# Editing a helical minibinder against a Mucilaginibacter response regulator

The target was a response regulator from Mucilaginibacter, possibly a single domain of the full protein. Its site was a stretch of helices and loops where exposed nonpolar side chains lay among lysines and arginines.

Target sequence: MIHFRTERVLLVAPNIFSVQILANNKQIRHITSVDRVFPAIYEMAPHMIIFDYDYLSQDMERILRRIRTNPYYNKIKICCFKSGQSRKIDSLLKVLGVNHVIYKDDLQHPTKETISHVKSILDSTVTDLLVNASF

Starting binder, a 77-residue minibinder: GFDEEIFESFLREIHERINALRDLLEELIEENEEDGDEDEEDRELINMLRRQLAAVIEQRRSFLDYRDRVEEAQRRQ

Folding the sequences together gives this model.
Amino acid sequence: MIHFRTERVLLVAPNIFSVQILANNKQIRHITSVDRVFPAIYEMAPHMIIFDYDYLSQDMERILRRIRTNPYYNKIKICCFKSGQSRKIDSLLKVLGVNHVIYKDDLQHPTKETISHVKSILDSTVTDLLVNASF
Amino acid sequence: GFDEEIFESFLREIHERINALRDLLEELIEENEEDGDEDEEDRELINMLRRQLAAVIEQRRSFLDYRDRVEEAQRRQ
Repeated sequence: MIHFRTERVLLVAPNIFSVQILANNKQIRHITSVDRVFPAIYEMAPHMIIFDYDYLSQDMERILRRIRTNPYYNKIKICCFKSGQSRKIDSLLKVLGVNHVIYKDDLQHPTKETISHVKSILDSTVTDLLVNASF
Repeated sequence: GFDEEIFESFLREIHERINALRDLLEELIEENEEDGDEDEEDRELINMLRRQLAAVIEQRRSFLDYRDRVEEAQRRQ
């Protein structure tokens, strides 16, 4: 008997997250290496991928193109978090297939409105993971 | 198996992405020309967008060719 549908999340970022939150939420897989991205997508079939843009930057364009030109991966929701707003970079990420951009500056000094907005994009668990991260 | 609905949906999305890439590329080129001084960061973005656009167009062609081969094989049965 299935009680909940659990959305699987692949998180590609440096090692800045709470070990406790990750250990308690096995639907979230955290990797720190670019060469693990596509093996992880194949292995877990994530519903969402979250990228730390500042960490990956030069590799983001190739990664996004490879995901969005694969008909079996094209439906995966893609979120990026990055230091702050940049009109040209944010526009580029959207055109390359990023669905949502979230700013680290907003997460480091979160307001009630910021938390609500991020929760509407992500779930509460992933939001807590990001808010408690050591950016 | 070939899933025509997945591939047709994908082809529509790739077409929309090509159009979005063209629009952003045009916007950046126009801004760079209006400034009179070229920004090296903008030039690098323009070059990357050109490569991306070419790659996505070629991928679209590859999928259209694949669809044609599948349709031909089905007709022969």

All structures and binding effects described here came from model predictions, and experiments might show something different.

The starting binder met the site with two helices. On helix 1, binder I6, F7 and F10 gathered around target P71, while A20, L21 and L24 covered target V95. From helix 2, binder M48 and L49 rested on target L92. Acidic binder residues paired with target K75, R87 and K88. Each step below edited the running best, initially this design, and was compared with it.

## Step 1: E13M and R17Y

With E13M and R17Y together, both in helix 1, the design was predicted to bind far worse. Binder E13 had made a hydrogen bond to target N74 and a salt bridge to target K75, and binder R17 had lain against target R68. The variant could not be placed reliably, so its contacts were unknown. Methionine cannot form a salt bridge, which may have mattered, but the effects of the two edits could not be separated. Both were dropped.

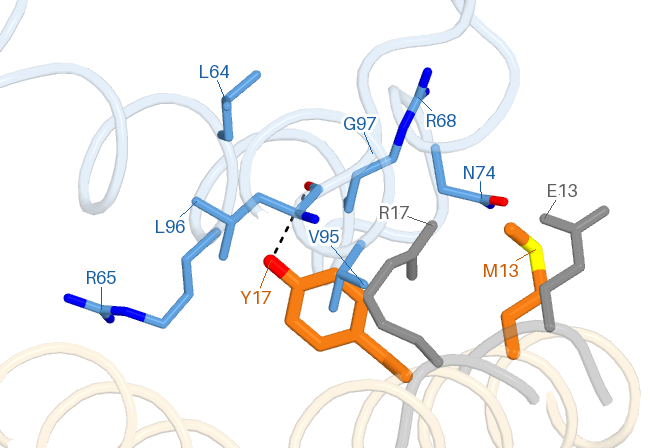
Binder edits E13M and R17Y near target R68, N74 and V95, with old side chains in gray, new ones in orange and target residues in blue. These views use one predicted model apiece and draw its polar contacts as dashes; the text counts only contacts that most of the models share.

## Step 2: V56R

V56R, in helix 2, came out far behind in the prediction. The valine had no consistent contact with the target, and the arginine only grazed target R68 and T69. Binder Q59 gained a hydrogen bond to the backbone of target T69, while binder Q52 lost one to the backbone of target E61. A positive charge that found little to hold beside the target's arginines may have been costly in this setting. The valine stayed.

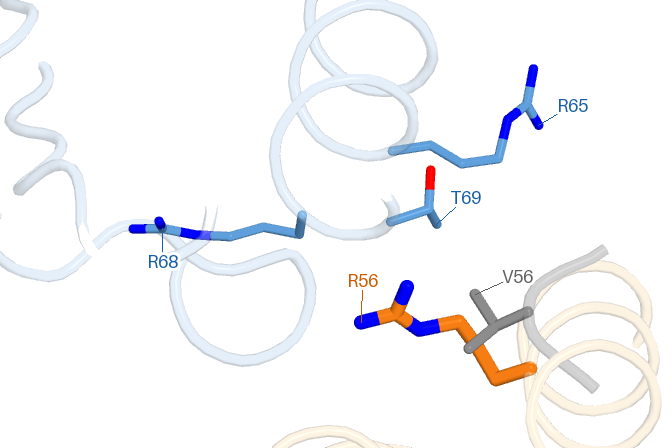
Binder edit V56R with target R65, R68 and T69.

## Step 3: G1A

G1A left predicted binding about the same. The binder's first residue, just ahead of helix 1, only brushed target Y72 as either glycine or alanine, so the added methyl group had little to act on. The edit was not kept.

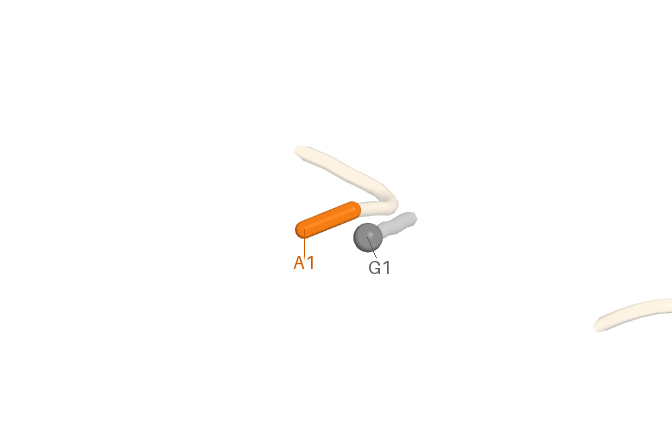
Binder edit G1A, with no target residue close enough to be drawn.

## Step 4: E13H

E13H alone was expected to make a much weaker binder. Histidine kept the hydrogen bond to target N74 and leaned against that residue, but the salt bridge to target K75 was gone. Binder Q52 also traded its hydrogen bond to the backbone of target E61 for one to target R65. Histidine is mostly uncharged at neutral pH, so the result suggested that position 13 needed a negative charge as well as a hydrogen bond. The running best was unchanged.

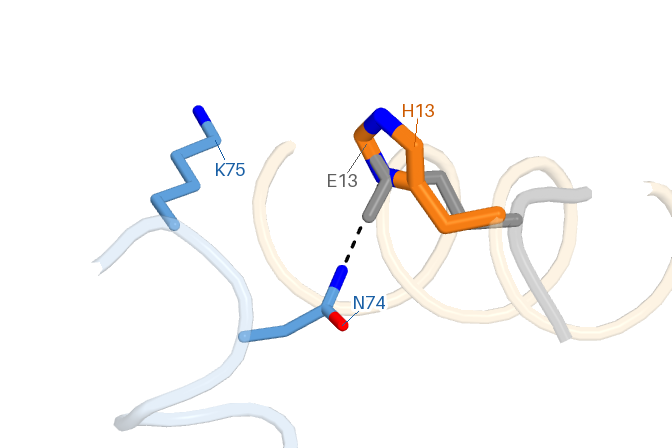
Binder edit E13H beside target N74 and K75.

## Step 5: A20I and V56Y

The pair A20I and V56Y fell far behind in the prediction. Binder A20, in helix 1, had sat against target V95, whereas binder V56 had no lasting partner. No trustworthy arrangement of the complex emerged for the variant. Both edits added bulk and could have crowded the interface, but neither could be singled out, and neither was retained.

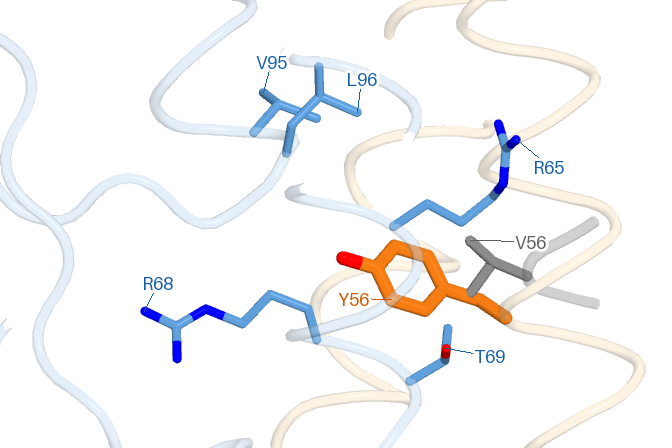
Binder edit V56Y, from the pair with A20I, near target R65, R68 and T69.

## Step 6: R17D and L49A

Combining R17D with L49A gave a design predicted to bind much worse. Aspartate removed the like-charge pairing of binder R17 with target R68, yet made no stable contact of its own. In helix 2, binder L49 had pressed on target L92, which alanine scarcely reached.

The binder shifted on the site. Its R51 gained a salt bridge to target E61 and its Q52 a hydrogen bond to target R65, but its I6 left target P71 and its F10 left target T69 and N70. Lost packing probably outweighed any benefit from the charge reversal, though each edit's share was unknown. The pair was discarded.

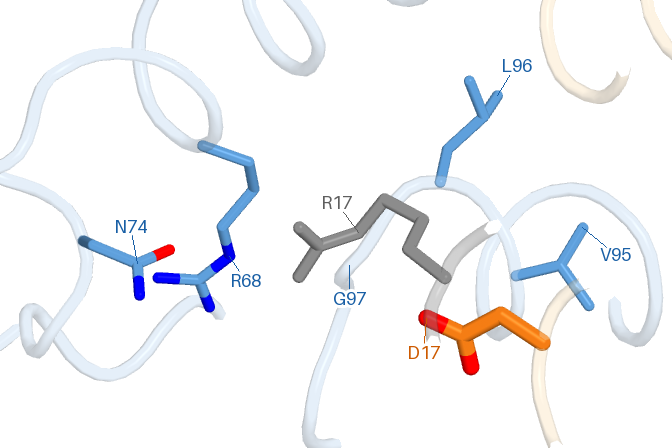
Binder edit R17D, from the pair with L49A, near target R68, V95 and L96.

## Step 7: E13D

E13D was predicted to bind better, and it became the running best. Aspartate kept both the hydrogen bond to target N74 and the salt bridge to target K75, so the contacts alone did not explain the gain. Being one methylene group shorter than glutamate, it may have given up less flexibility to hold the same partners. Alongside the methionine and histidine variants, this pointed to a preference for an acid here.

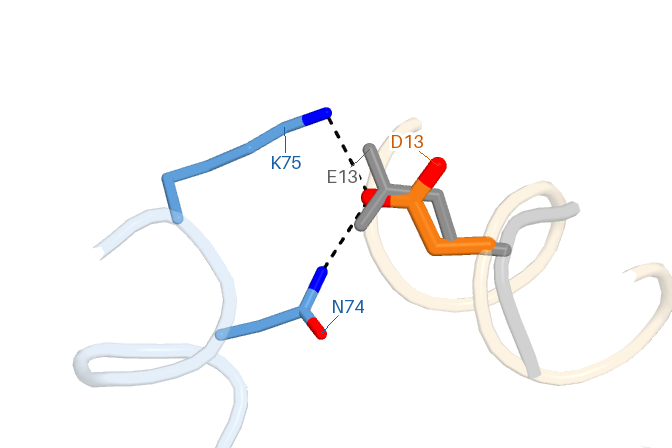
Binder edit E13D beside target N74 and K75.

## Step 8: A54S

For A54S, the prediction was essentially unchanged. Neither alanine nor serine at this helix 2 position engaged the target consistently, so the new hydroxyl had no partner across the interface. The running best kept its alanine.

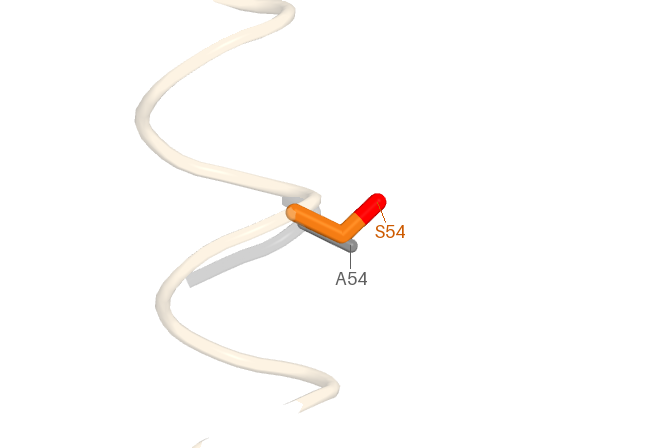
Binder edit A54S, with no target residue near enough to appear.

## Step 9: L21I and Q59F

Together, L21I and Q59F came out ahead in the prediction. In helix 1, isoleucine rested on target V95 as leucine had, and in helix 2, phenylalanine took over glutamine's contact with target T69. Binder R17 gained a hydrogen bond to the backbone of target V95 and binder L45 reached target I89, while binder F63 lost touch with target P71.

An aromatic ring may cover threonine's methyl group better than a polar amide does, and the branched isoleucine may have adjusted the fit near target V95. Neither edit was tested alone, and both were carried forward.

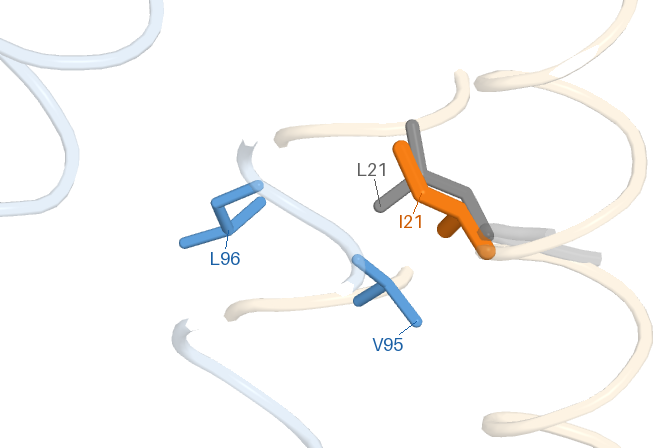
Binder edit L21I, from the pair with Q59F, beside target V95 and L96.

## Step 10: D42T and Q52S

The design carrying D42T and Q52S, both in helix 2, was expected to be a stronger binder. Binder D42 had lain against target K88 and formed a salt bridge with it. Threonine offered a hydrogen bond instead, and binder D39, in the loop, picked up the salt bridge. Binder Q52 had touched target E61, R65 and L96 and hydrogen-bonded to the E61 backbone, whereas serine confined its packing and hydrogen bonding to E61.

Binder I14 also came against target T69, and binder L45 against target L92. The smaller residue at 52 may have let the helices settle closer, but the gain could only be assigned to the pair. Both edits joined the running best.

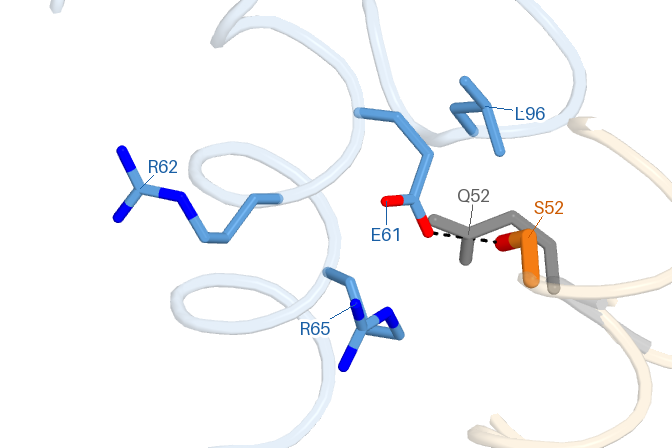
Binder edit Q52S, from the pair with D42T, among target E61, R65 and L96.

## Step 11: E8N and A55G

E8N with A55G came out about level in the prediction. Position 8, in helix 1, had no regular target partner before or after. In helix 2, binder A55 had touched target R65, which glycine hardly did, and binder F7 lost its contact with target P71. These losses appeared tolerable, but the edits offered no advantage and were left out.

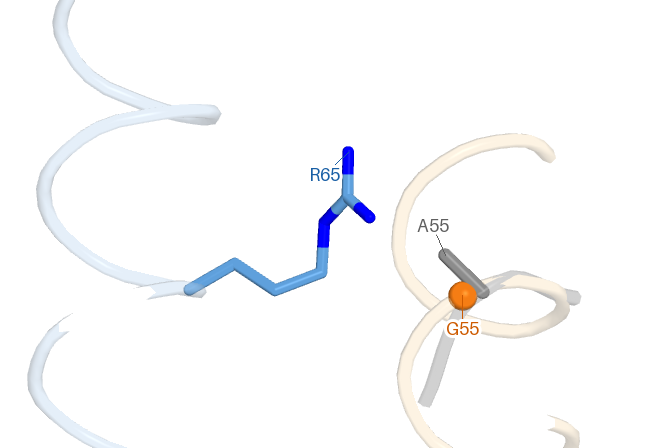
Binder edit A55G, from the pair with E8N, next to target R65.

## Step 12: V56R

Applied to the updated running best, V56R was predicted to bind about as well as its parent. By now binder V56 rested on target R65. Arginine kept that contact despite the like charge, reached target L96 and hydrogen-bonded to its backbone. Binder R17 shifted its packing from target L96 to V95.

The same edit had caused a large predicted loss in step 2, where the arginine found almost no contact. The intervening edits, perhaps the space opened by Q52S, may have let it make enough contact to offset the repulsion. With no net gain, valine was retained.

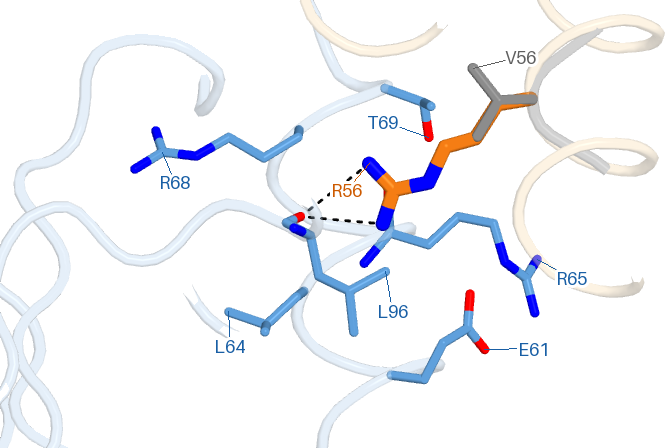
Binder edit V56R among target R65, R68 and L96.

## Step 13: E44N and L45V

Predicted binding barely moved with E44N and L45V, both in helix 2. Position 44 made no persistent target contact in either form. Binder L45 had spanned target K88 and L92, and the shorter valine held only L92. Binder E41 gained a hydrogen bond to target S86, while binder L24 lost contact with target L92. The gains and losses may have balanced, and the pair was not adopted.

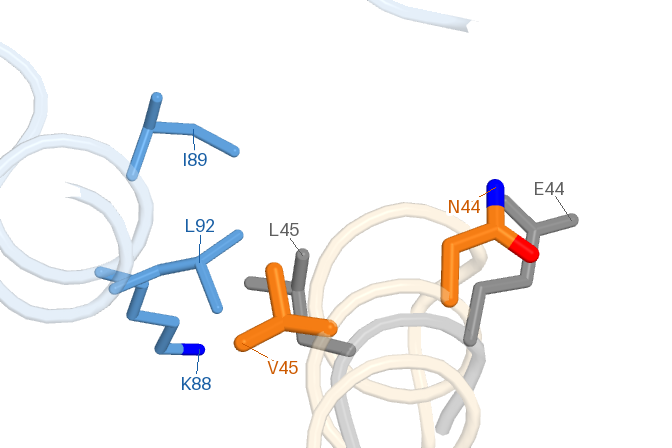
Binder edits E44N and L45V near target K88, I89 and L92.

## Step 14: A20S

A20S was expected to be neither a stronger nor a weaker binder. Serine sat against target V95 just as alanine had. Given the large predicted loss for the pair containing A20I, small size may have mattered more here than polarity, although that pair left the question open. Alanine remained.

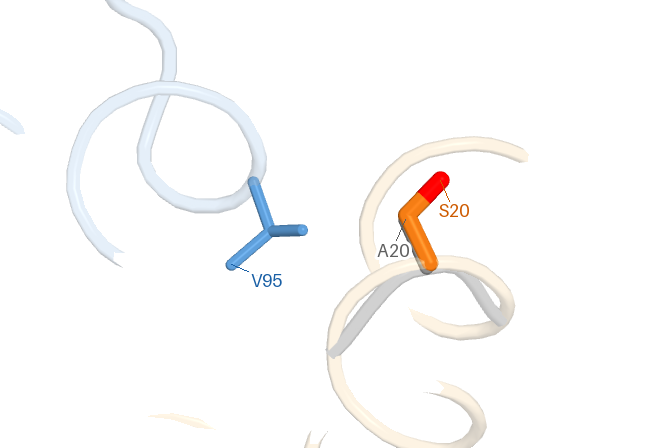
Binder edit A20S beside target V95.

## Step 15: E41M

The prediction put E41M roughly on a par with the running best. Binder E41, early in helix 2, had only skimmed target I89, and methionine made fuller contact with it. That nonpolar contact may have been offset by removing an acid near target K88, but the contacts did not settle this. The edit was set aside.

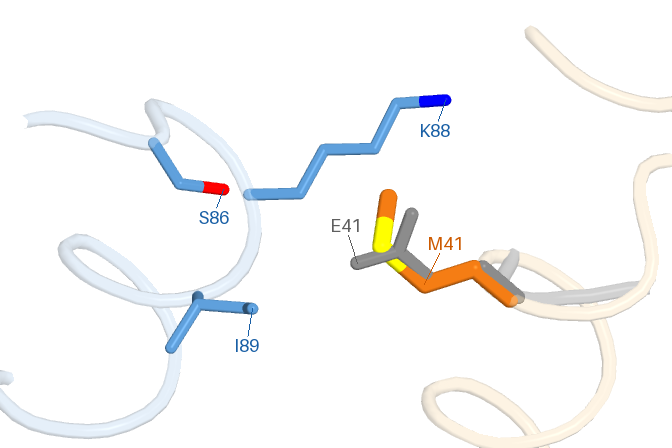
Binder edit E41M near target S86, K88 and I89.

## Step 16: R17G

R17G was predicted to bind far worse. Binder R17 had stretched along target R68 and L96 and donated a hydrogen bond to the backbone of target V95. With glycine, no dependable binding arrangement was found. This edit isolated position 17 and suggested that arginine's contacts were worth more than its repulsion from target R68 cost, though glycine may also have loosened helix 1. The arginine was kept.

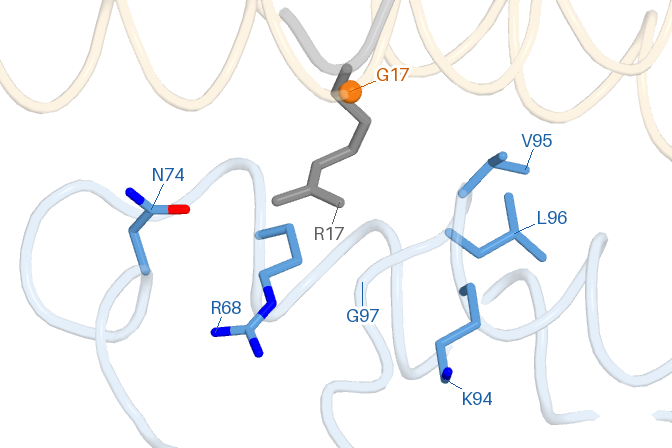
Binder edit R17G, with the variant laid onto the earlier design's pose, near target R68, V95 and L96.

## Step 17: R17L and L49F

R17L paired with L49F was expected to be a far weaker binder. Leucine at 17 still touched target L96 but lost the contact with target R68 and the hydrogen bond to the backbone of target V95. Phenylalanine at 49 extended from target L92 to V95 and L96. Binder V56 reached target T69, while binder F7 came away from target P71 and binder L45 from target L92.

The ring may have displaced its neighbors, but losing R17 was also a plausible cause, since every variant without it fell far behind in the prediction. Neither edit was carried forward.

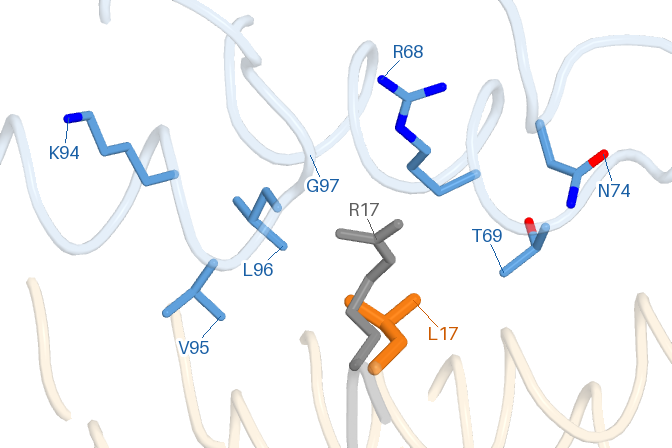
Binder edit R17L, from the pair with L49F, near target R68, V95 and L96.

## The resulting design

The best design overall was the one from step 10, carrying E13D, L21I, D42T, Q52S and Q59F. It was predicted to bind far better than the starting design, and its interface was modelled with confidence.

Final sequence: GFDEEIFESFLRDIHERINAIRDLLEELIEENEEDGDEDEETRELINMLRRSLAAVIEFRRSFLDYRDRVEEAQRRQ

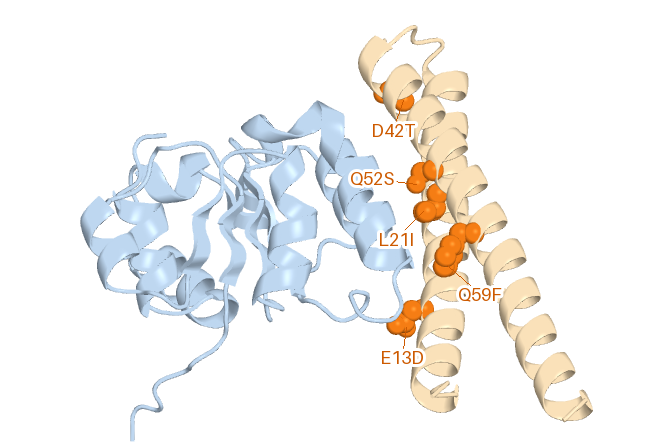
The whole final complex, with the target in pale blue, the binder in pale orange and side chains that differ from the start as orange spheres.

## What this target wants from a binder

The predictions favored two areas of nonpolar packing. Binder F7, F10, I14 and F59 covered the target's T69 to N74 stretch, while binder A20, I21, L24, L45, M48 and L49 covered the patch around target L92 and V95. Small side chains suited position 20. Leucine remained the safest choice at 49, although its replacements were tested only alongside edits at 17.

Among polar contacts, the clearest predicted preferences were an acid at binder position 13, ideally aspartate, for target N74 and K75, and arginine at 17, reaching the backbone of target V95. Threonine at 42 and serine at 52 were favored as a pair, hydrogen-bonding to target K88 and E61. Binder E27, E31 and D39 supplied salt bridges to target R87 and K88, though they were never varied.

The predictions argued against removing the charge at 13, replacing R17 merely because it lay near another arginine, or adding bulk at 20 and 56 together. Arginine at 56 was at best neutral and depended on its surroundings. The edits tried at binder positions 1, 8, 41, 44 and 54, on the margins of the interface or outside it, brought no predicted gain.